Target, a RuvA-type domain from a Holliday junction DNA helicase protein of a Gammaproteobacteria bacterium: MISRLQGKLLSRDAACVEVETSGGVVYEVEVPITVLQGLPSPGGSVELRTLQVVTESSIALYGFSSAHERLLFQRLLTATGVGAKLALAMMSTYSVERLARP

Starting antibody Fv, heavy and light variable domains: VH: EVQLQESGPGLAKPSQTLSLTCSVTGSSVTSNVWNWIRKFPGNKLEYMGYIAVFEFIIYNPSLKSQISITRDTSKNHYYLQLNSVTTEDTATYYCARSDGGDFVMDVWGTGTTVTVSS VL: DIVLTQSPASLPVSLGQRATISCRASKSLDTGSEIYLHWYQQKPGQPPKPLIYLASNLASGVPARFSGSGSGTDFTLNIHPVEEEDAATYYCQHHDGLSTTFGGGTKLEIK

In silico complex, binder last:
């Protein structure tokens, strides 16, 4: 499982970013808007804590600035009717501290 | 089997607050995503907003100053409130369920028509 | 904000022919995983029902004569062959949990 990416930020488009690792592999990573706002301009160095989510129709990689954010995302996914996209929306709207309280 | 049913006043006057109820059976309003949509004369649809797990709420930005979505978990209802209505708010209002993975609205109520006129 | 533009607004089609409905987004809907574009059918006197979800997947109970395709900004709903029961209004929708919008609708009429 891909748990961390470190490399160069190649592009940032809406909530989807591309990270090129030192081996030349480029990963597409979906991130909360709050994480996106903290990323450098394209060309800058980035490290993301990642979670790979597999559905019947897709494989997606979600990225966070810390292990706490990744853990929160994982916990949100355990709630009935919360898929990765709703969890991502919650983390884009509320702070980690606010989501962790309830 | 999940069923949704809207209820509302049918008629409202300009400047009043419109209040609608969606009664839900077969699923808990504490899970999934609970949407409000309206259809104007002329058959245009407008997405209004949703309430989801943990009372997470998203509104259409164009309605944000007027709209409130709430729920009552003991009755298993969710609500739409639209303040300061005008004749342009005349529409058929739908409630609909989706899940938080794909957001497809797979179960809809039958709709309730609200006319706003003097 | 994302704007969805449907064309045509009205589509007369003969039975047995192909109907093609276009939906164009003002911004790319590609996310690296799924494309959150859905198609709904609404017949008179009924609420909308899903036809196609995530751009290309058939909703439950939908006949195989319906298909969805597209990526980026350009999406298509195809109906082939068109049957009498397909007379309805068709809407595309983008809904990713943060950004939500409907297309303007396409009324399919049987000639």
């Amino acid at each position: 499982m891909i748990s961390r990416l470190q490399g160069k930020l190649l592009s940032r488009d809406a909530a989807c970013v591309e990270v090129e690792t030192s081996g030349g592999v480029v990963y597409e990573v979906e991130v909360p808007i709050t994480v996106l706002q903290g990323l450098p301009s394209p060309g800058g160095s980035v490290e993301l804590r990642t979670l790979q989510v597999v559905t019947e129709s897709s494989i997606a990689l979600y990225g966070f600035s810390s292990a706490h954010e990744r853990l929160l995302f994982q916990r949100l996914l355990t709630a009935t009717g919360v898929g990765a996209k709703l969890a991502l929306a919650m983390m884009s709207t509320y702070s980690v501290e606010r989501l962790a309280r309830p | 089997e999940v069923q949704l049913q809207e209820s509302g006043p049918g008629l409202a006057k300009p400047s009043q607050t419109l209040s609608l109820t969606c009664s839900v059976t077969g699923s808990s309003v504490t899970s999934n995503v609970w949407n409000w949509i309206r259809k104007f004369p002329g058959n245009k649809l407008e997405y209004m907003g949703y309430i989801a797990v943990f009372e997470f709420i998203i509104y259409n930005p164009s309605l944000k100053s007027q709209i409130s979505i709430t729920r009552d978990t003991s009755k298993n209802h969710y609500y739409l409130q639209l303040n300061s209505v005008t004749t342009e708010d005349t529409a058929t209002y739908y409630c609909a369920r989706s899940d938080g993975g794909d957001f497809v609205m797979d179960v809809w109520g039958t709709g309730t028509t609200v006319t706003v006129s003097s | 904000d994302i704007v969805l533009t449907q064309s045509p607004a009205s589509l007369p089609v003969s039975l047995g022919q192909r109907a093609t409905i276009s939906c164009r987004a003002s911004k790319s809907l590609d996310t690296g995983s799924e494309i959150y574009l859905h198609w709904y059918q609404q017949k008179p006197g009924q609420p909308p029902k899903p036809l196609i979800y995530l751009a290309s997947n058939l909703a439950s109970g939908v006949p195989a004569r319906f298909s969805g395709s597209g990526s980026g900004t350009d999406f298509t709903l195809n109906i082939h062959p068109v049957e009498e029961e397909d007379a309805a209004t068709y809407y595309c929708q983008h809904h990713d949990g943060l950004s939500t919008t409907f297309g303007g609708g396409t009324k399919l009429e049987i000639k």

The site has a helical face bearing Leu86, Ala89 and Met90, a loop from Ala79 to Gly83, and strands carrying Glu28 and Glu30. The starting heavy chain covers the helical face and loop, while the light chain reaches Glu30, Ser57, Lys85 and Ala89. Antibody residues are labelled heavy or light and numbered sequentially along each chain; unlabelled residues are the target's.

All structures and outcomes here are computer predictions, not measurements. Each mutant is built from and compared with the template, the best design up to that point.

## Mutant 1

Heavy F56R and G100T with light S33T score far below the template. No reliable pose emerges, so only the old contacts offer clues. Heavy Phe56 lies across Leu86, Ala89, Met90, Thr93 and Tyr94, a largely nonpolar patch likely to resist a charge. Heavy Gly100 makes backbone hydrogen bonds to Gly81, Gly83 and Leu86, which a branched side chain could disturb.

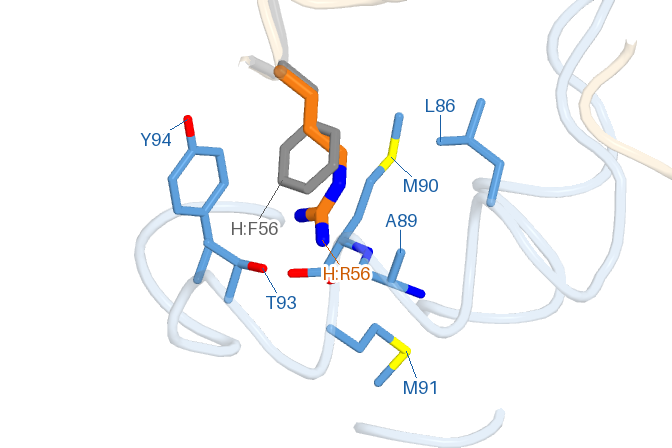
Heavy F56R, overlaid on the earlier pose near Leu86, Met90 and Tyr94, with the old side chain gray, the new orange and target residues blue. These views use one predicted model apiece and draw its polar contacts as dashes; the description keeps to bonds found in a majority of the models.

## Mutant 2

The pairing of heavy F56M and light G32N is computed to be unfavorable. Methionine keeps most of the ring's contacts but gives up Leu86. Light Asn32, in CDR-L1, gains hydrogen bonds to the backbone of Glu28 and Leu61, while neighboring light Ser33 loses its bond to Glu30. Either loss might outweigh the gain.

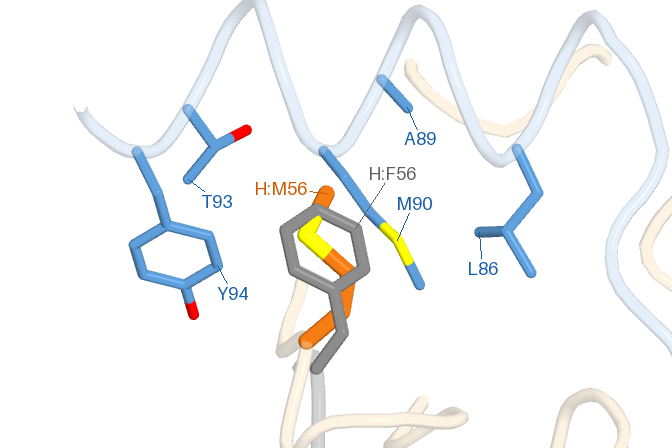
Heavy F56M beside Leu86, Ala89, Met90, Thr93 and Tyr94.

## Mutant 3

With heavy Y50D and light Y36K and G97P, the design scores far below the template. The model cannot place it with confidence. Heavy Tyr50 had rested against Leu86 and light Tyr36 against Lys85, so the edits plausibly bring an acid to a hydrophobic side chain and one lysine to another.

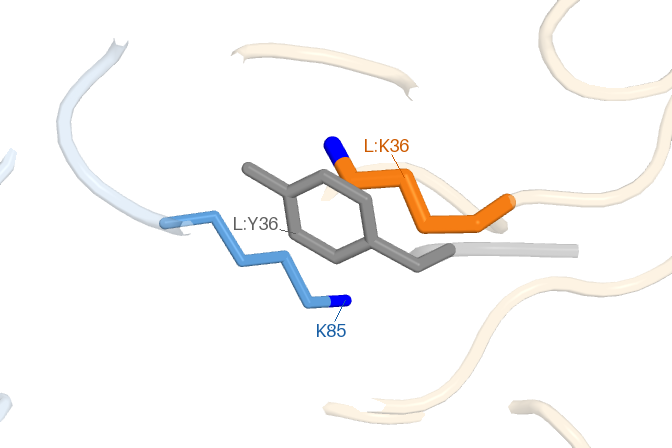
Light Y36K and the target's Lys85.

## Mutant 4

Heavy F56M and G101F, joined by light Y36E and T100G, score above the template and replace it. In CDR-H3, heavy Phe101 covers Gly81, Val82 and Gly83, where glycine made only glancing contact. Glycines leave their backbone exposed, offering a ring a flat resting place. Light Glu36 keeps the contact with Lys85 and brings a complementary charge. Heavy Met56 again gives up Leu86, and light residue 100 has no stable contact in either form. The added packing is a plausible cause, but no edit is isolated.

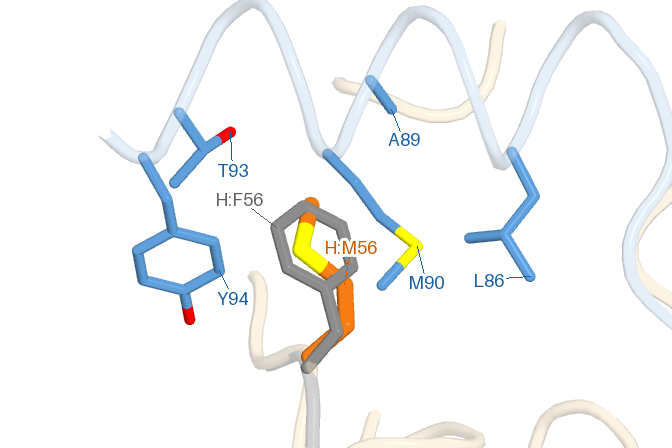
Heavy F56M against Leu86, Ala89, Met90, Thr93 and Tyr94.

## Mutant 5

Combining heavy D99L and F103K with light L98S is computed to be strongly unfavorable. The pose is too uncertain to read. In the template, heavy Phe103 leans on Lys85 and Leu86, and light Leu98 on Ile33, Ala89 and Ser92. Exchanging both for polar residues probably strips away hydrophobic support, and the new lysine may repel Lys85.

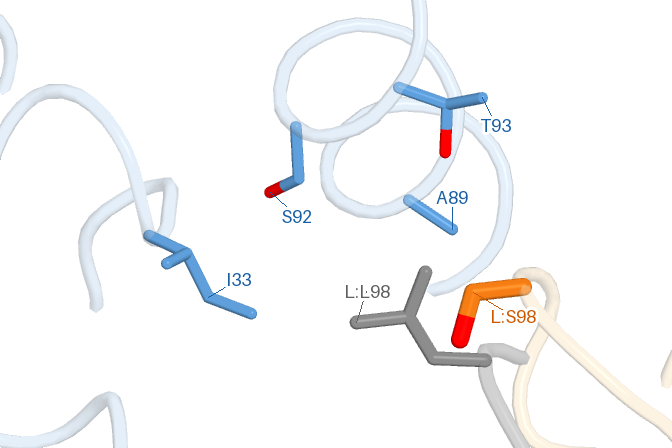
Light L98S near Ile33, Ala89, Ser92 and Thr93.

## Mutant 6

A mutant carrying heavy M56F and G100E and light T31L scores below the template. The restored ring regains Leu86, and light Leu31 meets Asp13 and Cys16. Heavy Glu100, however, trades glycine's backbone hydrogen bonds for packing against Gly81, Val82 and Leu86, and heavy Phe101 slips off Gly81. A side chain here may hinder the close approach of the two loops.

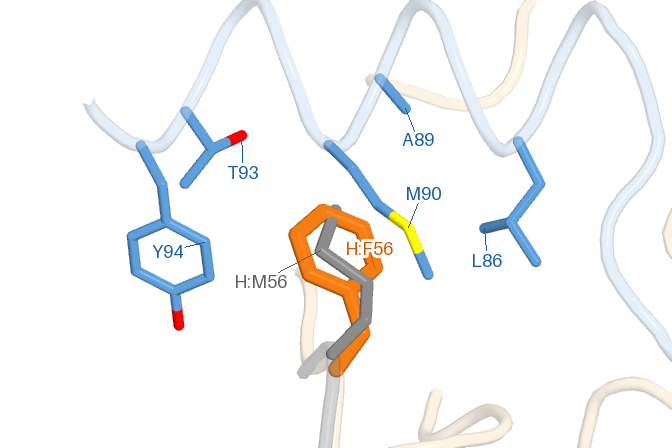
Heavy M56F with Leu86, Ala89, Met90, Thr93 and Tyr94.

## Mutant 7

Two CDR-H2 edits, heavy F54M and E55D, are computed to be favorable, and both enter the template. Flexible heavy Met54 retains Leu76 and Met90 while releasing Ala79. Heavy Asp55 gains a backbone hydrogen bond with Tyr94, which the glutamate only brushed, and light Thr31 bonds to Glu30. These gains may offset the loss of heavy Gly100's bonds to Gly81 and Leu86.

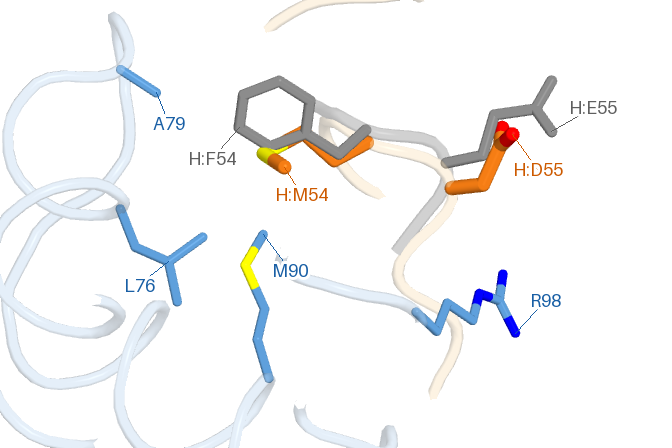
Heavy F54M and E55D among Leu76, Ala79, Met90 and Arg98.

## Mutant 8

Light T31V, S33N and L98P together score far below the template. Valine resembles threonine in shape but has no hydroxyl to offer Glu30. Light Asn33 loses serine's hydrogen bonds to Glu30 and Lys85, and light Pro98 only grazes Ala89 where leucine also reached Ile33 and Ser92. The light chain appears to loosen at both its polar and nonpolar contacts.

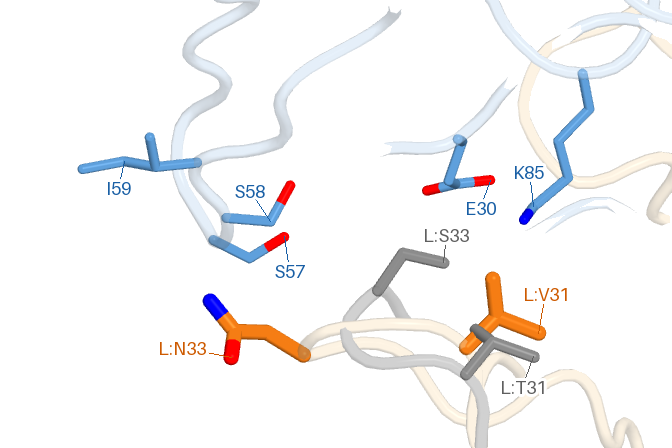
Light S33N and T31V near Glu30, Ser57 and Lys85, with the old binder overlaid on the new pose.

## Mutant 9

The set of heavy I57L and G100Y and light S33D is computed to be strongly unfavorable. The pose shifts. Heavy Leu57 preserves a backbone bond with Tyr94, but heavy Tyr100 loses the one with Gly83 and takes over Gly81 and Val82 from heavy Phe101. Light Asp33 gives up serine's hydrogen bonds and sits near Glu28, suggesting repulsion on top of crowding.

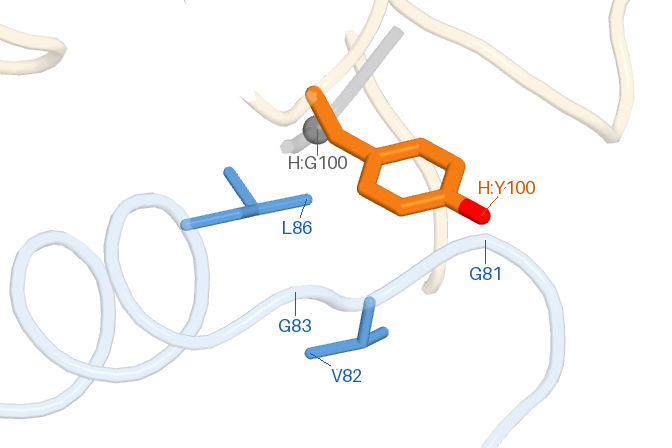
Heavy G100Y beside Gly81, Val82, Gly83 and Leu86.

## Mutant 10

Heavy Y50L with light G32R scores below the template. Leucine fails to keep the tyrosine's contact with Leu86, perhaps for lack of reach. Arginine might seem suited to Glu28 and Glu30, yet it only skims them and forms no salt bridge, while light Thr31 loses its hold on Glu30.

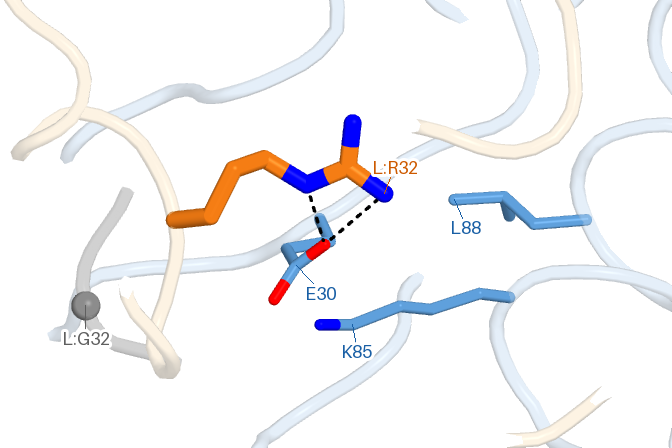
Light G32R near Glu30, Lys85 and Leu88, with the old binder overlaid on the new pose.

## Mutant 11

Light D30S, G32N and D96N score above the template, and all three are carried forward. Light Asn32 nestles against Glu28, making both side-chain and backbone hydrogen bonds where glycine hardly engaged. The other two positions remain peripheral, though removing their negative charges may ease the approach to the acidic strands. Light Thr31 releases Glu30, but light Glu36 now forms a salt bridge with Lys85 and light Glu34 bonds to Thr55. Since G32N also appears in mutant 2, its value seems to depend on its surroundings.

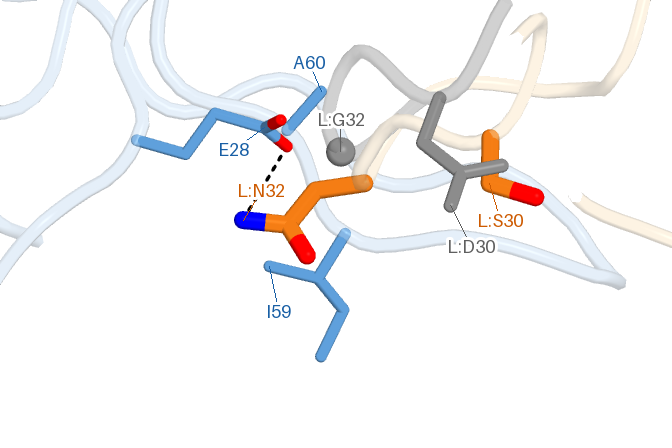
Light G32N and D30S near Glu28, Ile59 and Ala60.

## Mutant 12

Heavy S31N and F101G, together with light N32G and E36Y, are computed to be unfavorable. Heavy Asn31 picks up Thr80, but the three reversions remove the ring over Gly81 to Gly83, the side-chain bond to Glu28 and the salt bridge to Lys85. One new contact apparently cannot make up for them.

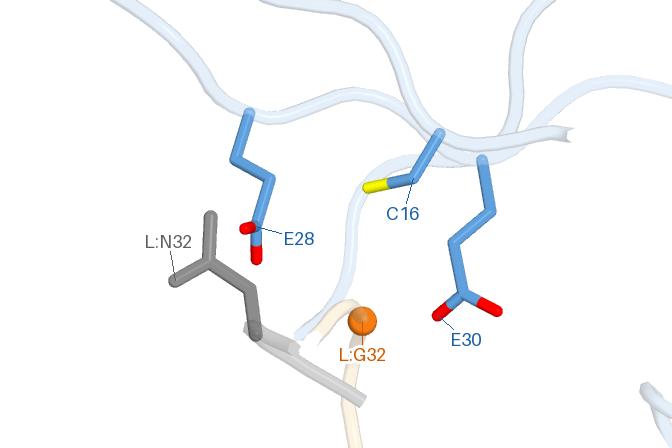
Light N32G near Cys16, Glu28 and Glu30, with the old binder overlaid on the new pose.

## Mutant 13

Introducing heavy F101H and light E34Y and L98I gives a design that scores below the template. The smaller, more polar histidine ring keeps only Gly83. Light Tyr34 exchanges hydrogen bonds to Thr55 and Ser57 for packing against Ser58 and Lys85. Light Ile98 retains only Ala89, hinting that leucine's shape matters as well as its hydrophobicity.

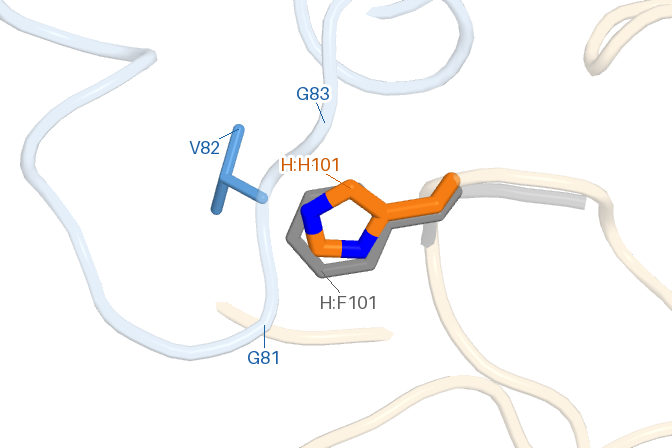
Heavy F101H over Gly81, Val82 and Gly83.

## Mutant 14

Heavy Y50N, D55Y and M56W plus light T31E score far below the template. Heavy Trp56 looks well accommodated, reaching Leu86 and bonding to Thr93, and heavy Tyr55 keeps the backbone bond with Tyr94. But heavy Asn50 loses Leu86, heavy Met54 leaves Leu76, and light Glu31 brings its charge close to Asp13. These are plausible costs, so tryptophan itself cannot be judged.

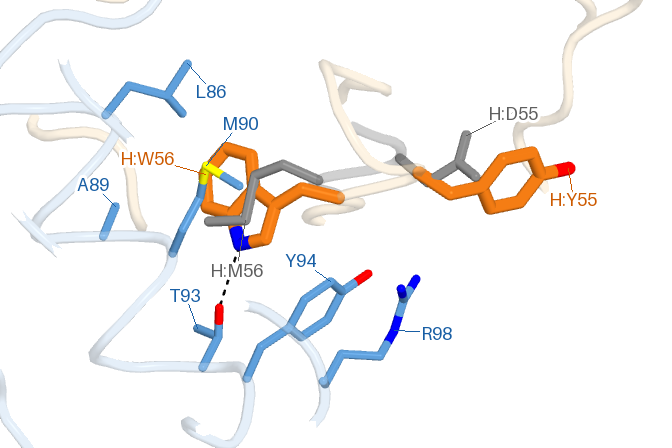
Heavy M56W and D55Y near Leu86, Met90, Thr93, Tyr94 and Arg98.

## Mutant 15

The reversions heavy M56F, heavy F101G and light E36Y are computed to be unfavorable. Heavy Phe56 recovers Leu86, but heavy Gly101 leaves the target loop largely uncovered, and light Tyr36 can touch Lys85 without pairing with its charge. The result supports these three edits from mutant 4 as a group, without separating them.

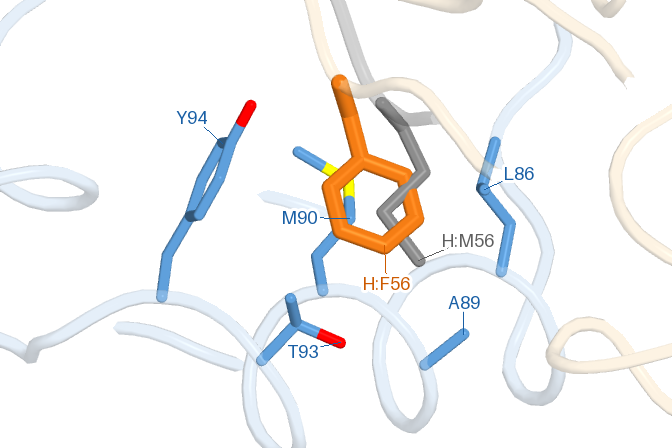
Heavy M56F next to Leu86, Ala89, Met90, Thr93 and Tyr94.

## Mutant 16

With heavy F103L and light T31I, S33P and L98N, the mutant scores far below the template. Heavy Leu103 holds neither Lys85 nor Leu86, and light Asn98 keeps only Ala89. Light Ile31 touches Glu30, but light Pro33 cannot donate serine's hydrogen bonds, and light Glu34 loses Thr55 and Ser57. Proline may reshape CDR-L1, spreading the damage to its neighbors.

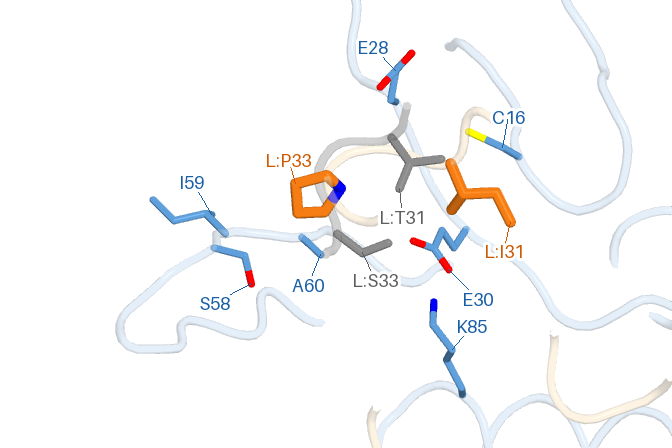
Light S33P and T31I near Glu28, Glu30, Ser58, Ala60 and Lys85.

## Mutant 17

Light N32A with E36Y is computed to be unfavorable. Alanine retains the packing and backbone bond at Glu28 but not the amide's hydrogen bond. Tyrosine forfeits the salt bridge, and light Ser33 also lets go of Lys85. With packing preserved at both edited positions, the lost polar interactions are the likelier explanation.

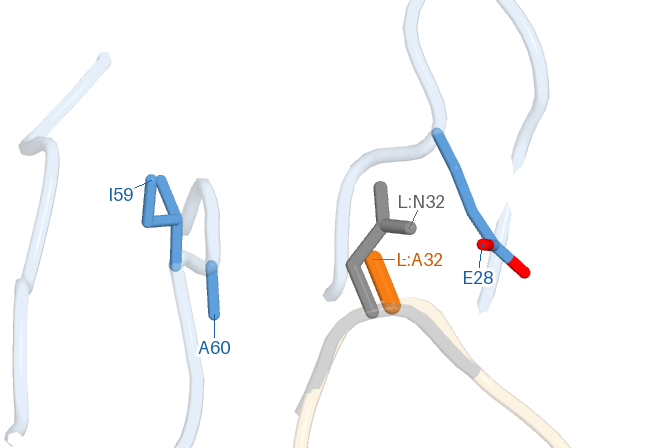
Light N32A beside Glu28, Ile59 and Ala60.

## The final design

Mutant 11 is the best overall, and it scores far above the start with a confidently modelled interface. It carries heavy F54M, E55D, F56M and G101F, and light D30S, G32N, Y36E, D96N and T100G.

Final sequences: VH: EVQLQESGPGLAKPSQTLSLTCSVTGSSVTSNVWNWIRKFPGNKLEYMGYIAVMDMIIYNPSLKSQISITRDTSKNHYYLQLNSVTTEDTATYYCARSDGFDFVMDVWGTGTTVTVSS VL: DIVLTQSPASLPVSLGQRATISCRASKSLSTNSEIELHWYQQKPGQPPKPLIYLASNLASGVPARFSGSGSGTDFTLNIHPVEEEDAATYYCQHHNGLSGTFGGGTKLEIK

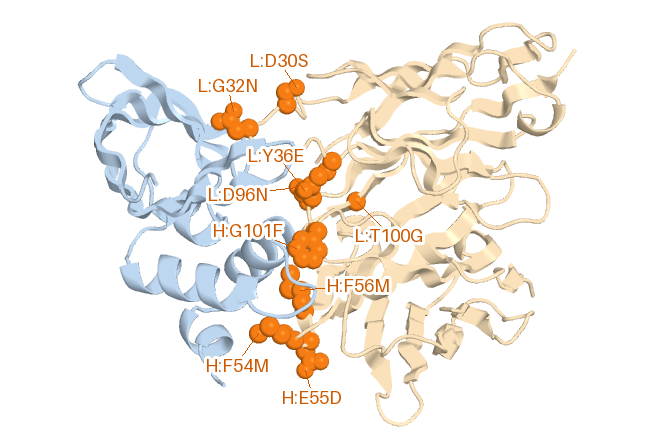
The final complex, with the target pale blue, the binder pale orange and side chains that differ from the start as orange spheres.

## What the target wants

On the helical face, the predictions favor nonpolar side chains with enough reach: heavy Tyr50 and Phe103 at Leu86, heavy Met54 and Met56 around Met90, and light Leu98 across Ile33, Ala89 and Ser92. Heavy Asp55 and Ile57 add backbone bonds with Tyr94. At the Gly81 to Gly83 loop, they favor glycine at heavy 100 for close backbone pairing, with phenylalanine beside it at heavy 101.

The polar side of the site is predicted to prefer neutral hydrogen-bond donors facing its acids, with light Asn32 at Glu28 and light Ser33 at Glu30. Acidic residues fit where they have suitable partners, as light Glu34 has in Thr55 and Ser57, and light Glu36 in Lys85.

The predictions argue against a side chain at heavy 100, acids at light 31 or 33, positive charges facing Lys85, and smaller or more polar replacements for heavy Tyr50, heavy Phe103 and light Leu98. Because every mutant combines edits, these preferences are inferred from patterns and remain untested one at a time.